The starting design was a 123-residue nanobody directed at an archaeal UPF0033 domain-containing protein, and it sat against one helix of that target and the neighbouring strands.

Target sequence, possibly a single domain of the protein: MSDYETLDLKGEHCPDTFVYTKIKAEEIGYSSGGKLKVIVDYPPAVESIPRSLAQENKGYRVTEVKKTGNNIYEIYIDIPPLE

Starting nanobody: QVQLQESGGGLVQPGGSLRLSCAASGFTVSDDFMSWVRQAPGEGREWVSDISGGYGYTFYADSVKGRFTIARDNVKNTLYLLMDSLKSDDTAVYYCARIELSGPVYGNYEIHWGQGTQVTVSS

Predicted structure:
Amino acid sequence: MSDYETLDLKGEHCPDTFVYTKIKAEEIGYSSGGKLKVIVDYPPAVESIPRSLAQENKGYRVTEVKKTGNNIYEIYIDIPPLE
Amino acid sequence: QVQLQESGGGLVQPGGSLRLSCAASGFTVSDDFMSWVRQAPGEGREWVSDISGGYGYTFYADSVKGRFTIARDNVKNTLYLLMDSLKSDDTAVYYCARIELSGPVYGNYEIHWGQGTQVTVSS
Repeated sequence: MSDYETLDLKGEHCPDTFVYTKIKAEEIGYSSGGKLKVIVDYPPAVESIPRSLAQENKGYRVTEVKKTGNNIYEIYIDIPPLE
Repeated sequence: QVQLQESGGGLVQPGGSLRLSCAASGFTVSDDFMSWVRQAPGEGREWVSDISGGYGYTFYADSVKGRFTIARDNVKNTLYLLMDSLKSDDTAVYYCARIELSGPVYGNYEIHWGQGTQVTVSS
């Protein structure tokens, strides 16, 4: 059973979708790592969030990107423990 | 100026295949979020498929999964929709669309539409 924490960013736009995702990923990583599901209804975030996470160089891994509704996308992220 | 020009539509029998093209100018296809949307007579527009810019994540409506493939060719600056196993329910005008961010203002983006190409699936 996957225990994804959910970050619901429907109604948010850049840069806030990016900023909130980084903050939450760091909270999870410094708490022992885990899995994060980010929900957006802003199509450009589908690319910008994975790109921004890759640029953090913290071992974040986007494992899946799904479309689950009208302009609603889910981004699934594995977050390793951070030091 | 941005232009999107669809082609490749036509009349095809059920079970047949078509490749739609969307030739783009004024921007680079691989930089932007691109979509195919279709509209059957008397109905609203129905989303078919997306491809994201950069990494190229692809998404498909349940009604076309396993039958349609979205792709792009950066050399020709062209978006494609490869349609296999066509059914009568696929009859529609197919539009390509581009999402462009319109500067630094939060939440602003524009959708640029092509003119559409007719696909008719009939025996």

All structures here were computed, and every effect on binding was judged from a predicted interface rather than measured. Residues are numbered sequentially along each chain, not by an antibody scheme.

The nanobody's CDR2 loop made many of the contacts. Its Ser52, Tyr55 and Tyr57 lay along the target helix, while Asp50 and Phe59 faced the strands. Nearby, Phe33 of CDR1 touched the target's Pro43, Val46 and Tyr73, and framework Trp47 leaned on target Lys67. CDR3 covered the start of the helix and reached toward the target's Cys14 and Pro15. Each variant was compared with the reference, meaning the best design up to that point.

The first variant combined Asp50→Trp and Tyr106→Ile. Asp50 had formed a salt bridge with target Lys67 and a hydrogen bond with Tyr73, while Tyr106 in CDR3 rested on target Cys14 and Pro15. Predicted binding went down, and the complex could not be modelled reliably. Losing the charge pair was a plausible cause, although either substitution could have been responsible.

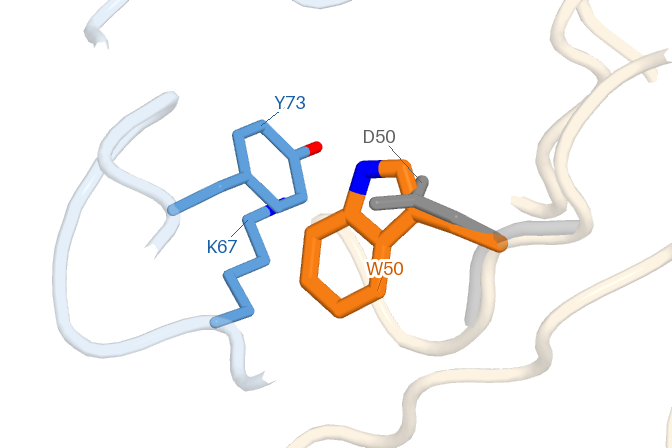
Asp50→Trp overlaid on the earlier design's pose, with the old side chain in gray, the new one in orange, and target Lys67 and Tyr73 in blue. Here and below, any dashes link polar atoms that lie close in one sampled model; a bond that most other predictions lack is treated as absent in the text.

Tyr57→Trp and Phe59→Tyr enlarged two CDR2 aromatics. Tyr57 had touched the target's Pro50 and Val65, and Phe59 its Val46, Val65, Lys66, Lys67 and Tyr73. The modelled interaction suffered, leaving no dependable placement for the new rings. The surface may have had little room for extra bulk, or for a hydroxyl among nonpolar atoms.

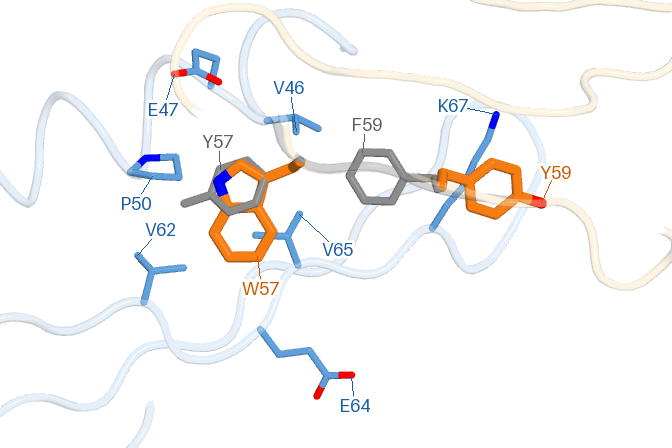
Tyr57→Trp and Phe59→Tyr overlaid on the earlier pose, near target Val46, Pro50, Val65 and Lys67.

Tyr55→Thr replaced a residue that lay across Glu47, Pro50 and Arg51 of the target helix and hydrogen-bonded to Glu47 through its own backbone. Against the reference, its predicted binding was judged worse. The new geometry was uncertain, but threonine was probably too short to cover the same surface, despite keeping a hydroxyl.

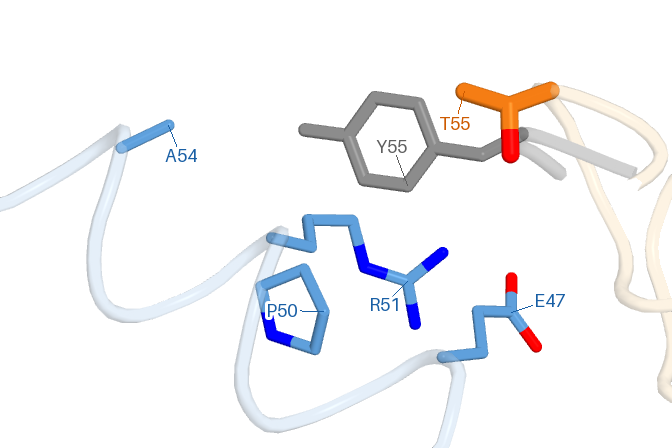
Tyr55→Thr beside target Glu47, Pro50, Arg51 and Ala54.

Tyr55→Val put a purely nonpolar side chain where the ring had met those same helix residues. The modelled interface was plausibly less stable, and no trustworthy pose emerged. Together with the threonine result, this suggested that a small branched residue could not stand in for the broad ring, whatever its polarity.

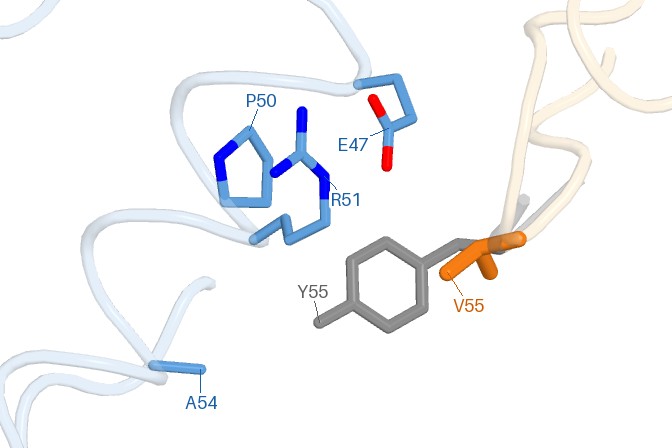
Tyr55→Val beside target Glu47, Pro50, Arg51 and Ala54.

In CDR3, Ile99→Met came paired with Val105→Asp. Ile99 had touched target Pro43, whereas Val105 had no consistent partner. In terms of predicted binding, the pair was an improvement over the reference, and both substitutions were carried forward. Met99 reached target Pro44 as well as Pro43, Asp105 settled against target Cys14 and Pro15, and the backbone of binder Tyr106 gained a hydrogen bond to target Tyr42. Fuller coverage of the prolines and a reseated loop could each have contributed.

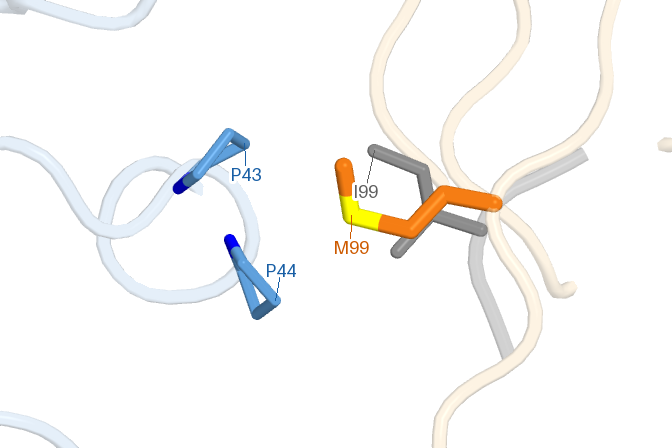
Ile99→Met with target Pro43 and Pro44.

Gly54→Tyr added a ring at a CDR2 position that had only grazed target Glu47. It was predicted to be a wash and was not kept. The binder's backbone at Tyr54 and Gly56 now hydrogen-bonded to Glu47, and its Ser52 pressed against that residue too, but Phe59 lost contact with target Val46. The gains and the loss may have offset each other.

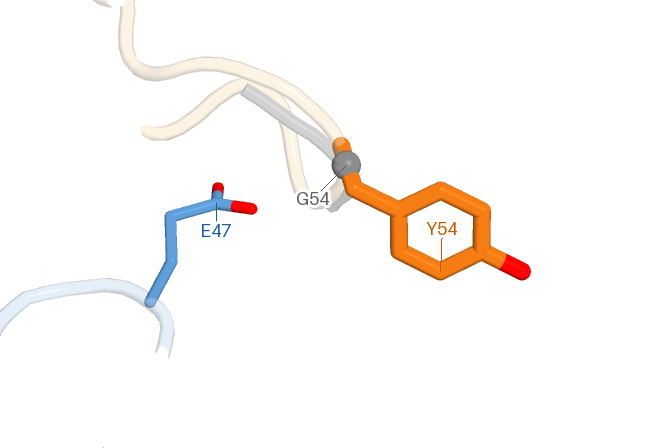
Gly54→Tyr next to target Glu47.

Ser52→His and Gly54→Arg both lay near target Glu47, which the serine had hydrogen-bonded and the glycine had brushed. Computed binding went down sharply, with no credible arrangement of the complex. An arginine near a glutamate can look attractive, but two much larger side chains may have crowded this part of the loop. Their separate effects could not be told apart.

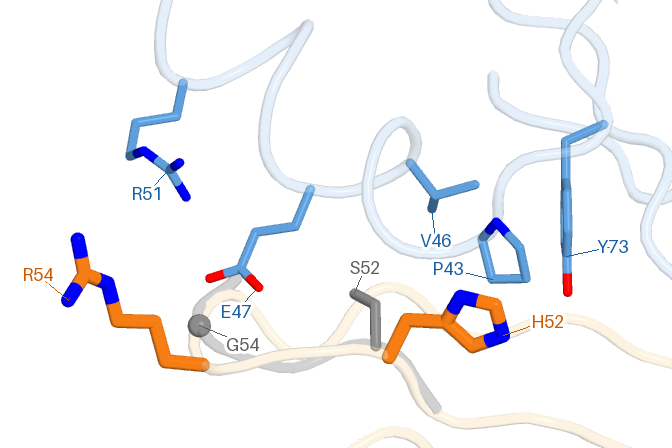
Ser52→His and Gly54→Arg among target Pro43, Val46, Glu47, Arg51 and Tyr73.

Another variant joined Tyr55→Lys with Asp105→Asn, changing the ring on the target helix and the aspartate beside target Cys14 and Pro15. The predicted interaction suffered badly, and the new contacts could not be established. Lysine removed the flat ring and may have brought a positive charge close to target Arg51, though neutralizing position 105 could also have mattered.

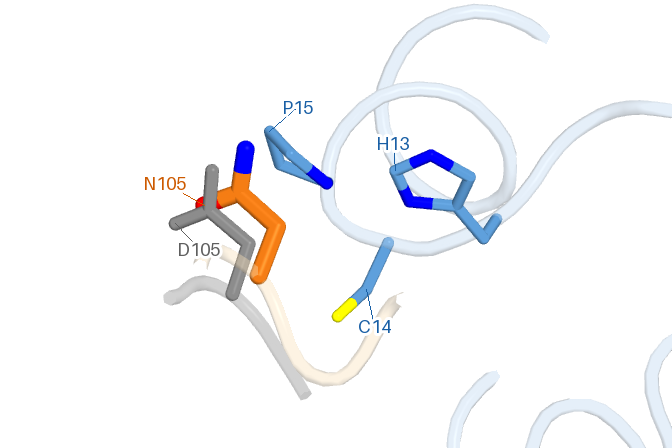
Asp105→Asn near target His13, Cys14 and Pro15.

Phe59→Met swapped the ring nestled among target Val46, Val65, Lys66, Lys67 and Tyr73 for a flexible nonpolar chain. Set against the reference, its computed binding was judged worse. The pose was too uncertain to interpret, but the result suggested that this patch favored the shape and rigidity of a ring as well as its hydrophobicity.

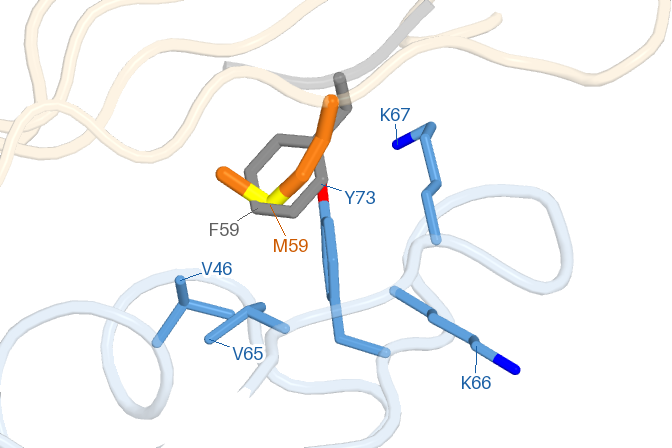
Phe59→Met with target Val46, Val65, Lys66, Lys67 and Tyr73.

Tyr55→Asn and Tyr106→Trp changed one tyrosine that covered target Glu47, Pro50 and Arg51, and another whose backbone bonded to target Tyr42. The modelled interface was plausibly far less stable, and the nanobody could not be placed with any certainty. Losing the ring at position 55 was again a likely factor, while the tryptophan's share remained unknown.

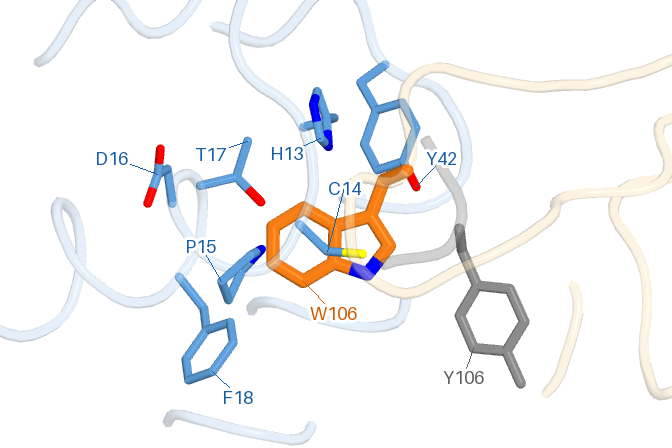
Tyr106→Trp overlaid on the earlier pose, near target His13 through Phe18 and Tyr42.

Tyr109→Thr shortened a CDR3 residue that had lain on target Tyr42 and Pro43 in the starting design, but only skimmed target Asn71 in the current reference. For predicted binding it was neither a gain nor a loss, so the tyrosine stayed. Thr109 made no lasting contact. Elsewhere, binder Ser52 and Gly56 gained contacts with target Glu47, and Phe59 parted from target Val46. The ring was probably contributing little in this version of the loop.

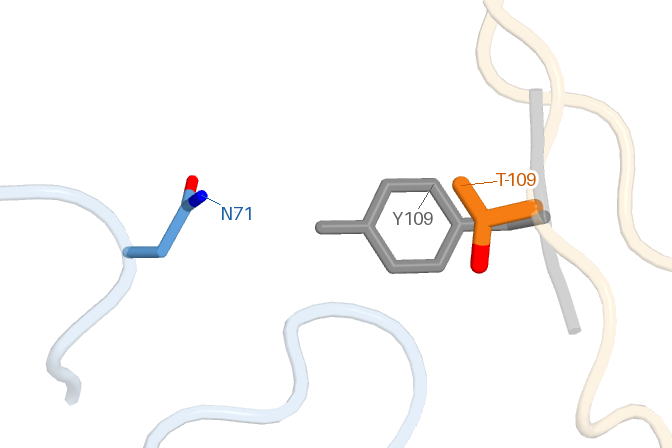
Tyr109→Thr with target Asn71.

Ser52→Asp replaced the hydroxyl that hydrogen-bonded to target Glu47 with a carboxylate. The prediction marked it as a likely major setback. No reliable structure resulted, but the chemistry offered a reason: aspartate normally cannot donate that hydrogen bond, and its negative charge would be expected to repel the glutamate.

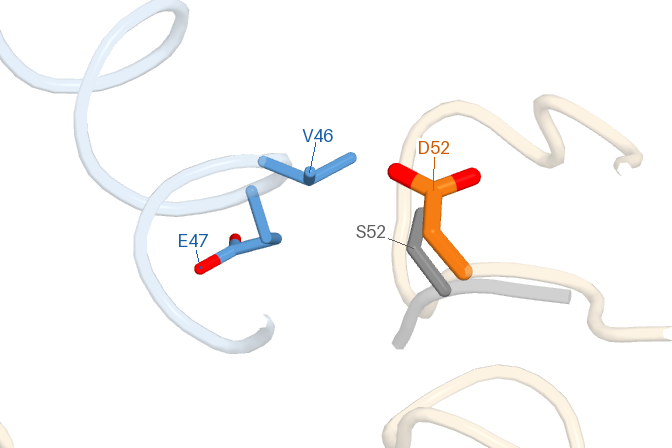
Ser52→Asp beside target Val46 and Glu47.

Phe59→Gln introduced an amide where the phenyl ring had bridged target Val46 and the strand residues Val65, Lys66, Lys67 and Tyr73. Predicted binding fell steeply, and the pose was left unresolved. Like methionine, glutamine lacked the ring, and it probably also paid a price for pulling a polar group out of water onto a largely nonpolar surface.

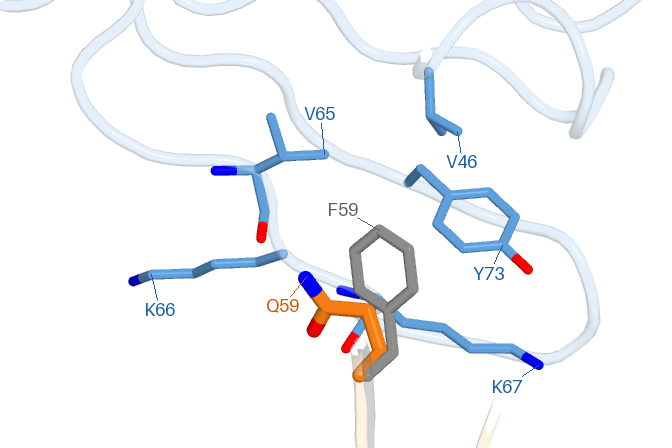
Phe59→Gln overlaid on the earlier pose, with target Val46, Val65, Lys66, Lys67 and Tyr73.

Ile111→Tyr altered a CDR3 residue that had made no regular contact with the target. The modelled interaction benefited greatly, and this variant became the reference. Tyr111 hydrogen-bonded to target Asn71, and binder Tyr109 now rested against target Pro43 and Asn71. The longer side chain with its polar tip apparently reached a partner unavailable to isoleucine, and it may also have helped seat the nearby ring.

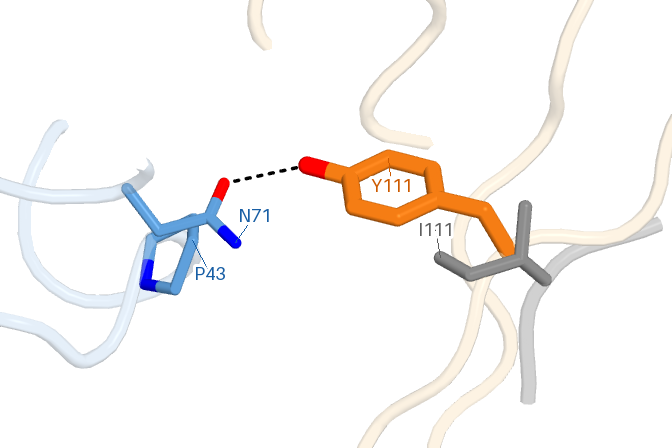
Ile111→Tyr with target Pro43 and Asn71.

Met99→Leu revisited the residue lying over target Pro43 and Pro44. In predicted binding it was a step up from the reference, and it was kept. Leu99 touched the same two prolines, binder Leu101 picked up a contact with target Tyr42, and binder Ser52 lost its hydrogen bond to target Glu47. Those contacts did not clearly explain the gain, although the less flexible leucine may have given up less freedom on meeting the prolines.

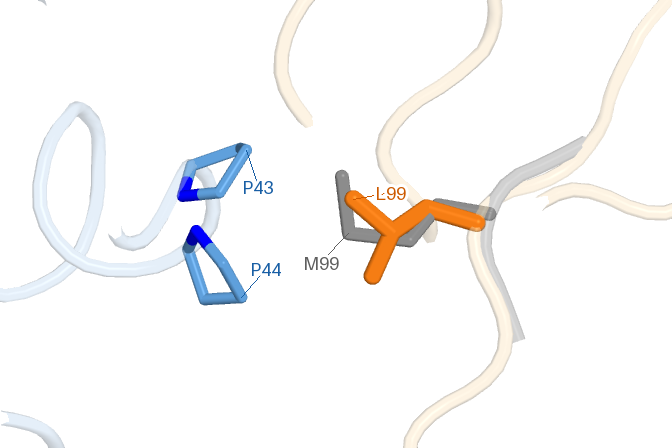
Met99→Leu with target Pro43 and Pro44.

Tyr55→Asn was then made on its own, removing the ring that still spanned target Glu47, Pro50 and Arg51. Compared with the reference, its predicted binding was judged far worse. Asn55 kept only a glancing contact with Pro50 and no backbone bond to Glu47, and over in CDR3, Tyr109 lost a hydrogen bond to the backbone of target Asp41. That distant change suggested that Tyr55 helped set the position of the whole nanobody.

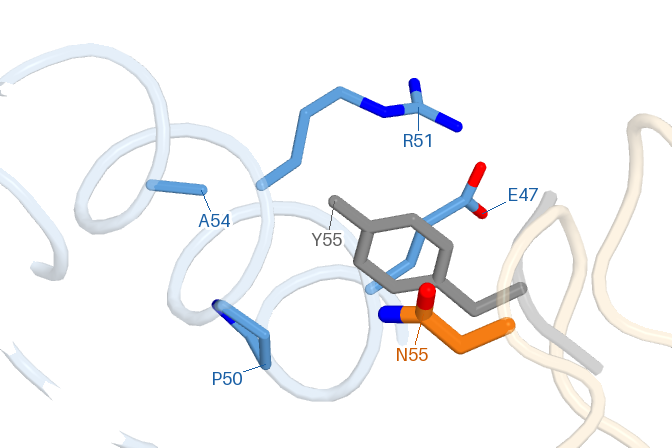
Tyr55→Asn beside target Glu47, Pro50, Arg51 and Ala54.

The best design overall carried Ile99→Leu, Val105→Asp and Ile111→Tyr, all in CDR3. Its predicted binding ranked far above that of the starting design, and its interface was modelled with confidence.

Final sequence: QVQLQESGGGLVQPGGSLRLSCAASGFTVSDDFMSWVRQAPGEGREWVSDISGGYGYTFYADSVKGRFTIARDNVKNTLYLLMDSLKSDDTAVYYCARLELSGPDYGNYEYHWGQGTQVTVSS

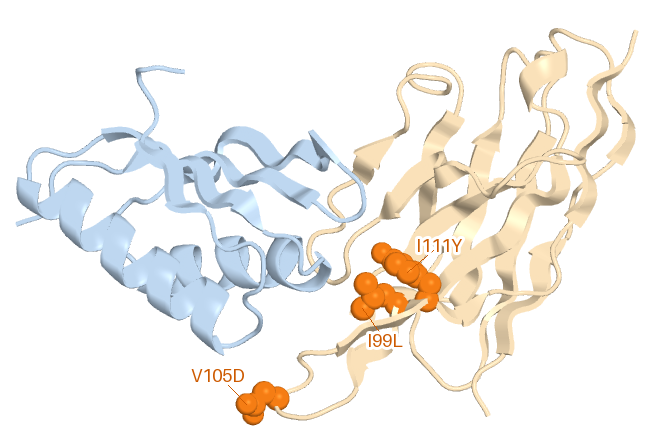
The whole final complex, with the target in pale blue, the binder in pale orange and the side chains that differ from the start as orange spheres.

Taken together, the predictions favored a binder with aromatic CDR2 residues laid across the target's helix and strands. The evidence was clearest for tyrosine at binder position 55, over target Glu47, Pro50 and Arg51, and phenylalanine at 59, between target Val46 and the strands. A small, neutral serine at 52 suited the space beside target Glu47, even though its hydrogen bond was absent from the best design. Binder Asp50, paired with target Lys67, and Tyr57 also looked worth keeping, but were only changed alongside other residues. Phe33 and Trp47 remained in the interface and were never varied.

In CDR3, the predictions favored leucine at 99 against the target's Pro43 and Pro44, and tyrosine at 111 to reach target Asn71. Aspartate at 105 belonged to the best design without its own effect being isolated, and Tyr109, replaceable in an earlier reference, ended up engaging target Asp41, Tyr42, Pro43 and Asn71. The changes to avoid, by these predictions, were nonaromatic residues at binder positions 55 or 59, a negative charge at 52, and added bulk at 52 and 54 together or at 57 and 59 together.